Student: The target is a bacterial response regulator: MKKILIAEDDPMLADIYSRKFEIGGFEVILASTGLEAVNKARETKPDVILLDLVLPEIDGFEALKQIREDKNLDKTKIIISSNLSQEDERQRAEDLGANGFITKANFTPQEMIEKVQEALLDN
The starting binder is a nanobody: QVQLQESGGGLVQAGGSLRLSCAASGRTFSDLIMGWFRQAPGKEREFVTAISSLGSATNYADSVKGRFTISRDNAKNTAYLQMNSLKPEDTAVYYCAGTRFIGFKRASAIDYWGQGTQVTVSS

Predicted starting complex, target first:
């Protein structure tokens, strides 16, 4: 069973993601702040992280940076989620070691799970 | 295709209540995130509230929290907005909205719009 860590502070989005990924056969781990996301990534070593850029405490970019500094998590796939796709956000996420980037306005819940599954197949 | 039709708007005194309905025609209502936006004269259309496709989670703009309640009845293909403690500032055209996309707070992510219903709150 694959583990996904979902870092999202909007409870409605967290509920939508949790239900869809659980149906997709994932064990779902939730974090509602950037710091919680880093801590739970280290504790649970998920296969993939869906990481929102706008998070309390530390933001998604800082969380991404800290996760990539941990060599025990170097195989973990990280997909960054943003409300708007700006080239500088995409490039920065890529430079920090993200494996994918999604724009929420353009993705359905089903397309989100497909994007996650594609990232897991890329070894 | 989905077509959305609002009803229940009108004139009400401050402190009063209104209940809006949004009837959907089509077979995909239960797959949609449903919501309401509003547009006051001279202003841009703004997010009011949304409800997940199964009704399990909701989101409210800060300006309406505690006064407005969104609900849905998937058997009747209908979404509802109960508006209590109405203020003159709530005066607007209210638009029912439906989308498959997780970026539901942004008007650009909305797949389907109703034609709008006028709500006028007199002081």
């Amino acid at each position: 069973m694959k583990k996904i860590l979902i870092a999202e502070d909007d409870p409605m989005l967290a509920d939508i993601y949790s239900r869809k990924f659980e149906i997709g056969g994932f064990e779902v781990i939730l974090a509602s702040t950037g710091l919680e996301a880093v801590n739970k990534a280290r504790e649970t070593k998920p296969d993939v992280i869906l990481l929102d850029l706008v998070l309390p405490e530390i933001d998604g970019f800082e969380a991404l940076k800290q996760i990539r500094e941990d060599k025990n998590l170097d195989k973990t796939k990280i997909i960054i989620s943003s409300n708007l796709s700006q080239e500088d956000e995409r490039q920065r996420a890529e430079d920090l070691g993200a494996n994918g980037f999604i724009t929420k306005a353009n993705f359905t819940p089903q397309e989100m799970i497909e994007k996650v599954q594609e990232a897991l197949l890329d070894n | 295709q989905v077509q959305l039709q609002e009803s229940g708007g009108g004139l009400v005194q401050a402190g009063g209540s209104l209940r809006l309905s949004c009837a959907a025609s089509g077979r995909t209502f239960s797959d949609l995130i449903m919501g309401w936006f509003r547009q006051a004269p001279g202003k841009e259309r703004e997010f009011v509230t949304a409800i997940s496709s199964l009704g399990s989670a909701t989101n409210y703009a800060d300006s309406v929290k505690g006064r407005f309640t969104i609900s849905r009845d998937n058997a009747k293909n209908t979404a509802y907005l109960q508006m209590n403690s109405l203020k003159p500032e709530d005066t607007a055209v209210y638009y029912c909205a439906g989308t498959r996309f997780i970026g539901f707070k942004r008007a650009s992510a909305i797949d389907y719009w109703g034609q709008g219903t006028q709500v006028t709150v007199s002081s």

Tutor: Every structure and binding outcome here is predicted, not measured.

Student: Numbering straight along each chain, the nanobody's Ala57, in CDR2, rests against the target's Met12 and Asp15. What does Ala57→Tyr do?

Tutor: It is predicted to impair binding. The mutant has no reliable placement on the target, so its contacts are unknown, but a ring may be too bulky where a methyl group sat.

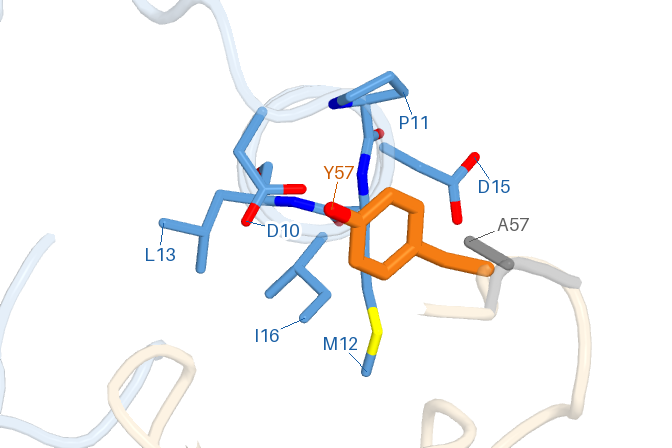
Ala57→Tyr is overlaid on the starting pose near target Met12 and Asp15, with the old side chain gray, the new one orange and target residues blue. The close-ups each come from a single predicted structure, whose polar contacts are dashed; a bond that most other predictions lack is treated as absent in the text.

Student: What about Ala57→Leu, beside the same two residues?

Tutor: Predicted affinity is lower, again without a dependable pose. Leucine suits methionine chemically, so size seems the likelier problem.

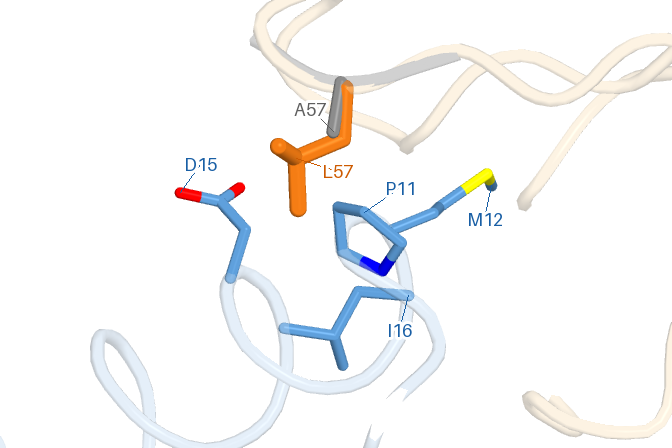
Ala57→Leu is overlaid on the starting pose beside target Met12 and Asp15.

Student: Binder Ala50 also touches target Met12, and Phe104 in CDR3 lies against Met12 and Leu13. How does Ala50→Tyr/Ala57→Lys/Phe104→Leu fare?

Tutor: The combination is predicted to be deleterious, and its docking is uncertain. Enlarging both alanines may crowd Met12, though no single swap can be blamed.

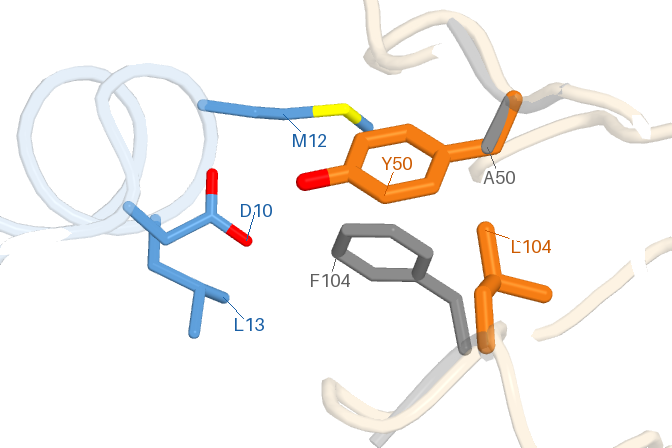
Phe104→Leu and Ala50→Tyr are overlaid on the starting pose near target Asp10, Met12 and Leu13.

Student: The binder's Gly103 makes a backbone-to-backbone hydrogen bond with target Lys104. What happens with Gly103→Lys?

Tutor: That is predicted to impair binding, and no clear binding mode emerges. The bond may depend on glycine's flexibility or its lack of a side chain.

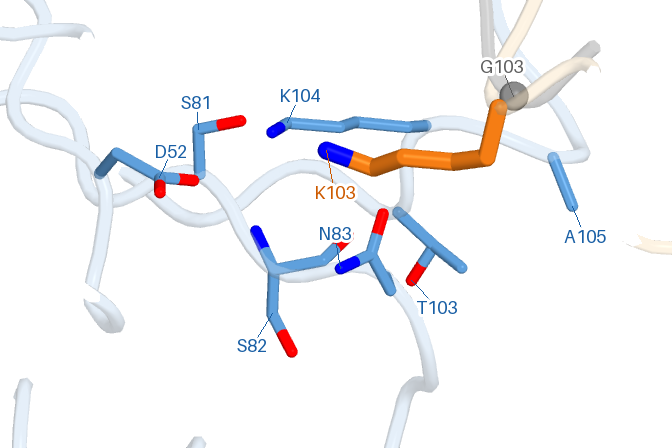
Gly103→Lys is overlaid on the starting pose near target Asn83, Lys104 and Ala105.

Student: Binder Ile102 nestles among target Tyr17, Lys104, Phe107 and Pro109, and bonds to the Phe107 backbone. And Ile102→Glu?

Tutor: Predicted affinity drops, with no trustworthy pose. Burying a carboxylate in this largely nonpolar pocket is probably costly, even with a lysine nearby.

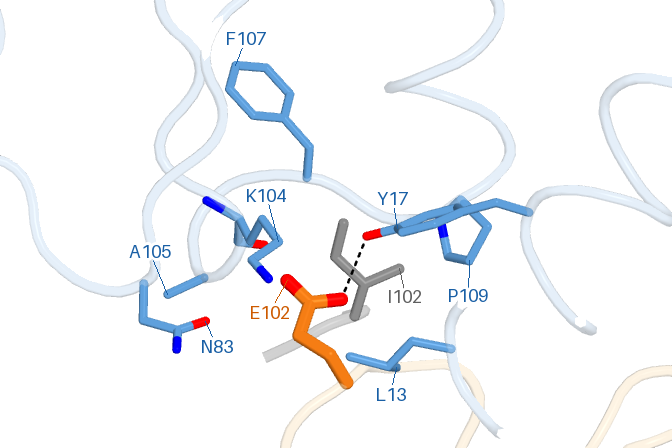
Ile102→Glu is shown with target Tyr17, Lys104, Phe107 and Pro109.

Student: What does Phe104→Tyr do to the binder ring lying on target Met12 and Leu13?

Tutor: It is predicted to improve binding greatly, and this mutant becomes the baseline. Tyrosine keeps both contacts, and now also presses against and hydrogen-bonds to target Asp10, while binder Lys105 loses its salt bridge to that aspartate. The hydroxyl likely lets one residue serve both a greasy patch and its acidic edge.

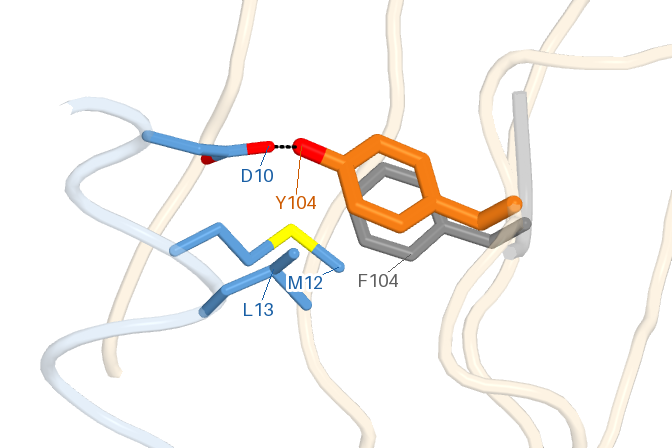
Phe104→Tyr is shown with target Asp10, Met12 and Leu13.

Student: How about Ile102→Leu, in the target pocket of Tyr17, Lys104, Phe107 and Pro109?

Tutor: Predicted affinity is higher, so Leu102 joins Tyr104 in the baseline. It keeps those contacts, reaches target Leu13, Thr108 and Met112, and adds a backbone hydrogen bond with Lys104, although binder Arg106 loses a contact with target Asn83. Branching farther from the backbone seems to fill the pocket better.

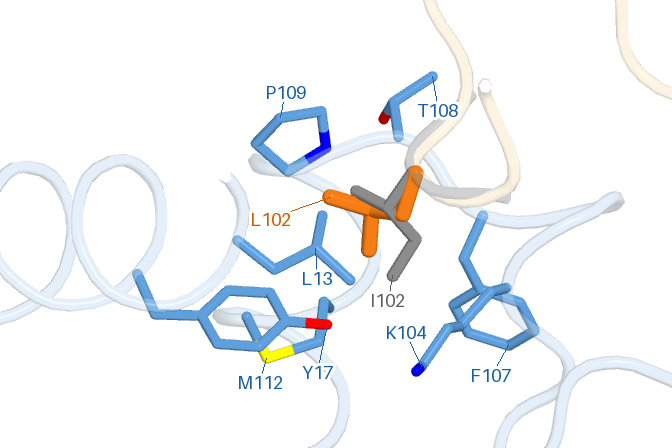
Ile102→Leu is shown among target Leu13, Tyr17, Phe107, Pro109 and Met112.

Student: In CDR3, Arg100 grazes target Thr108 and Pro109, Phe101 covers the target loop from Ala105 to Thr108, and Arg106 leans on target Leu84. What comes of Arg100→Tyr/Phe101→Tyr/Arg106→Ile?

Tutor: Together they are predicted to be beneficial, and all three enter the baseline. Tyr100 stays peripheral, Tyr101 covers the same loop, and Ile106 contacts Asn83 as well as Leu84. A nonpolar partner may suit Leu84, and shedding two positive charges could matter, but the credit cannot be divided.

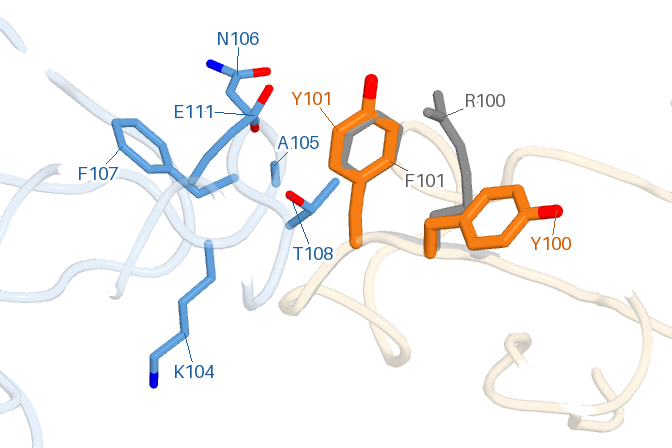
Phe101→Tyr and Arg100→Tyr are shown beside target Ala105, Asn106, Phe107 and Thr108.

Student: In CDR2, Gly55 has no lasting target contact, Ser56 hydrogen-bonds to target Asp15, and Ala57 touches Met12 and Asp15. What about Gly55→Asn/Ser56→Pro/Ala57→Tyr?

Tutor: Predicted affinity falls sharply. Asn55 hydrogen-bonds to target Asp15 and Arg19, and Tyr57 adds Pro11, but Pro56 loses the serine's bond and binder Ala50 leaves Met12. The new contacts may come at the cost of how the loop sits.

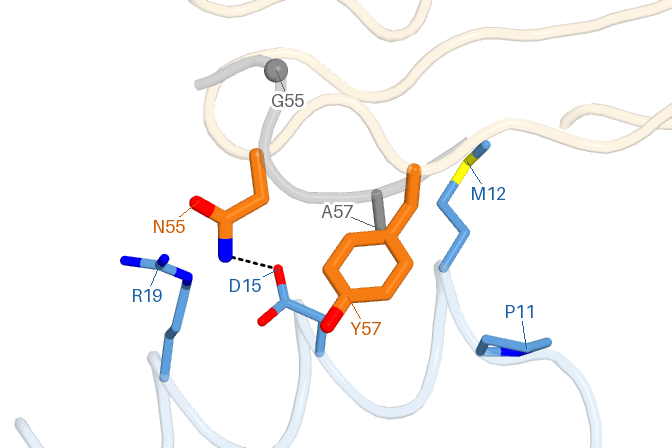
Ala57→Tyr and Gly55→Asn are shown with target Pro11, Met12, Asp15 and Arg19.

Student: Binder Leu54 only brushes target Arg19. What if Ser56 stays, and the mutant is Leu54→Gly/Gly55→Asn/Ala57→Tyr?

Tutor: This is predicted to be strongly deleterious. Neither Gly54 nor Asn55 holds a contact, while Tyr57 lies against target Pro11, Met12 and Asp15. Binder Ile33 loses Met12 and Ser56 loses its bond to Asp15, again suggesting a disturbed fit on this helix.

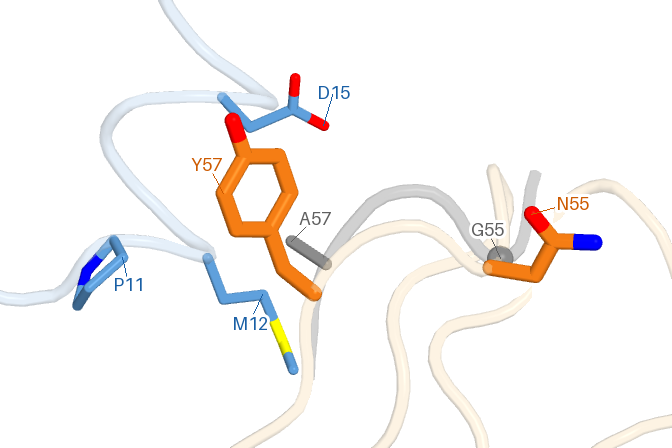
Ala57→Tyr and Gly55→Asn are shown with target Pro11, Met12 and Asp15.

Student: Binder Ala50 sits on target Met12, Leu54 skims Arg19, and Tyr101 covers Ala105 to Thr108. How does Ala50→Ile/Leu54→Ile/Tyr101→Glu do?

Tutor: It is predicted to impair binding severely, and the complex cannot be modelled with confidence. Losing the broad ring at 101 or crowding Met12 could each explain it.

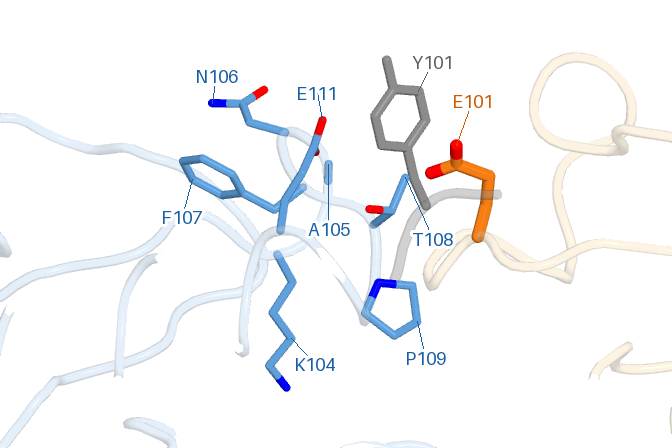
Tyr101→Glu is shown beside target Ala105, Asn106, Phe107 and Thr108.

Student: And Ala57→Tyr alone on the current baseline, where the alanine still touches target Met12 and Asp15?

Tutor: Predicted affinity is much lower. The ring gains target Pro11, but binder Ala50 loses Met12 and Ser56 loses its bond to Asp15. Tyrosine probably wedges CDR2 away from the helix, and it could by itself account for both CDR2 triple mutants that carry it on this baseline.

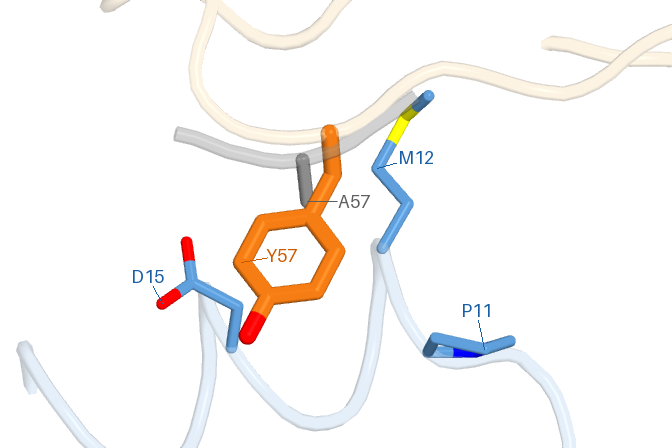
Ala57→Tyr is shown with target Pro11, Met12 and Asp15.

Student: Binder Tyr104 bonds to target Asp10 and lies on Met12 and Leu13. What does Tyr104→Glu give?

Tutor: A large drop in predicted affinity, with no convincing pose. Glutamate removes the ring and would likely put a negative charge beside Asp10.

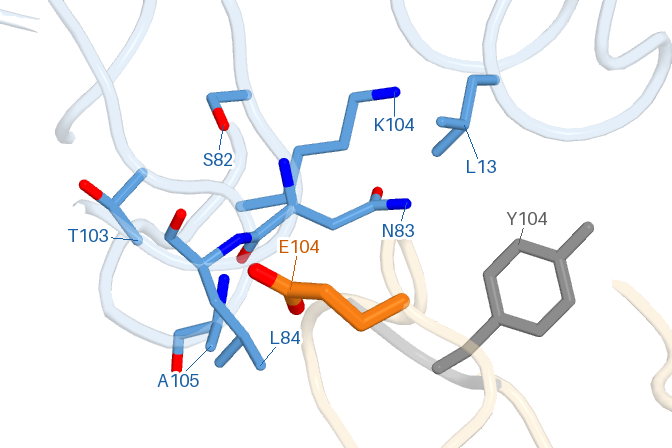
Tyr104→Glu is overlaid on the baseline pose near target Leu13, Asn83 and Lys104.

Student: Binder Leu102 fills its pocket, while Leu54 and Ser108 just skim target Arg19 and Leu84, respectively. What about Leu54→Ile/Leu102→Met/Ser108→Arg?

Tutor: The set is predicted to be deleterious. Ile54 and Arg108 make fuller contact with those partners. Met102 gains target Ile16, but gives up packing against Phe107 and Met112 and the backbone bond to Lys104. A poorer pocket fit may outweigh the gains at the rim, though the swaps are not separated.

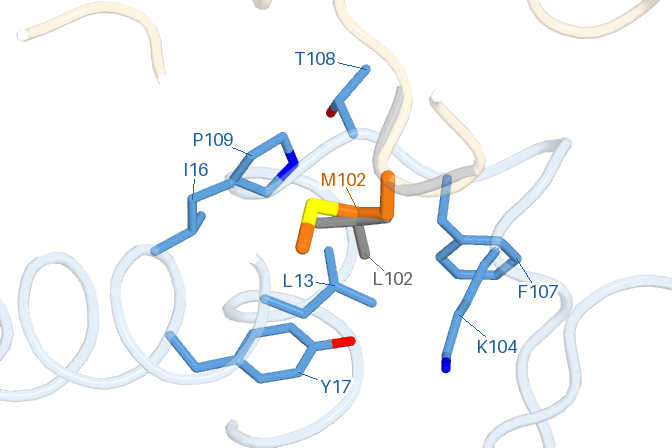
Leu102→Met is shown among target Leu13, Ile16, Tyr17, Phe107 and Pro109.

Student: In the baseline, binder Asn59 rests on target Met12. How does Asn59→Val fare?

Tutor: It is predicted to impair binding. Valine still touches Met12, but binder Ala50 no longer does. Its branching may disturb the packing there, though the contacts do not fully explain the result.

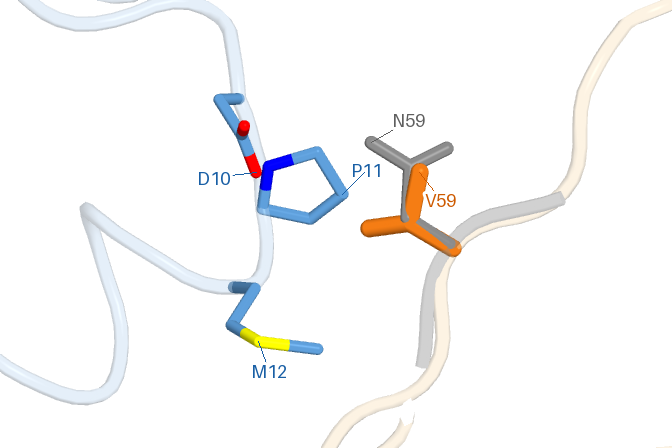
Asn59→Val is shown with target Asp10, Pro11 and Met12.

Student: Which design is best overall?

Tutor: The baseline carrying Arg100→Tyr/Phe101→Tyr/Ile102→Leu/Phe104→Tyr/Arg106→Ile. Its predicted affinity is far higher than the starting nanobody's, with moderate confidence in the modelled interface.

Its sequence is: QVQLQESGGGLVQAGGSLRLSCAASGRTFSDLIMGWFRQAPGKEREFVTAISSLGSATNYADSVKGRFTISRDNAKNTAYLQMNSLKPEDTAVYYCAGTYYLGYKIASAIDYWGQGTQVTVSS

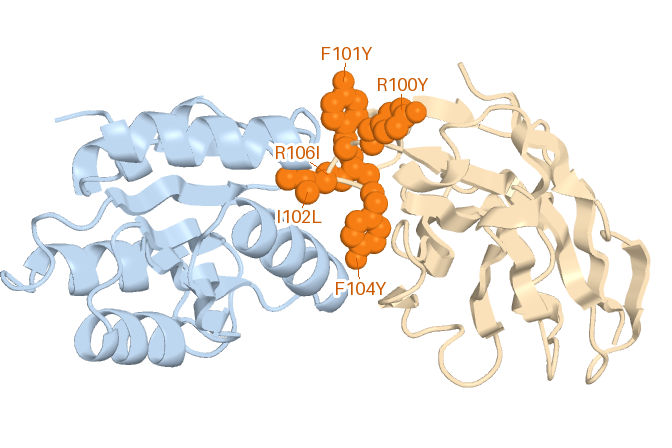
The final complex shows the target in pale blue and the binder in pale orange, with side chains that differ from the start as orange spheres.

Student: What does this target want from a binder?

Tutor: The predictions favor a CDR3 built on nonpolar and aromatic side chains. Leucine at binder 102 fills the pocket lined by target Leu13, Tyr17, Phe107, Pro109 and Met112, and glycine at 103 joins it in bonding to the target backbone. Tyrosine at 104 covers target Met12 and Leu13 while bonding to Asp10. An aromatic ring at 101 covers the target loop from Ala105 to Thr108, and isoleucine at 106 suits target Leu84, though the support for both comes from combined swaps.

Around target Met12 and Asp15, they favor keeping the binder's compact CDR2 residues: Ala57 and Asn59, and probably Ala50 and Ser56. They disfavor bulk at 57, valine at 59, lysine at 103 and glutamate at 102 or 104, along with new contacts at the rim that displace existing ones on the helix.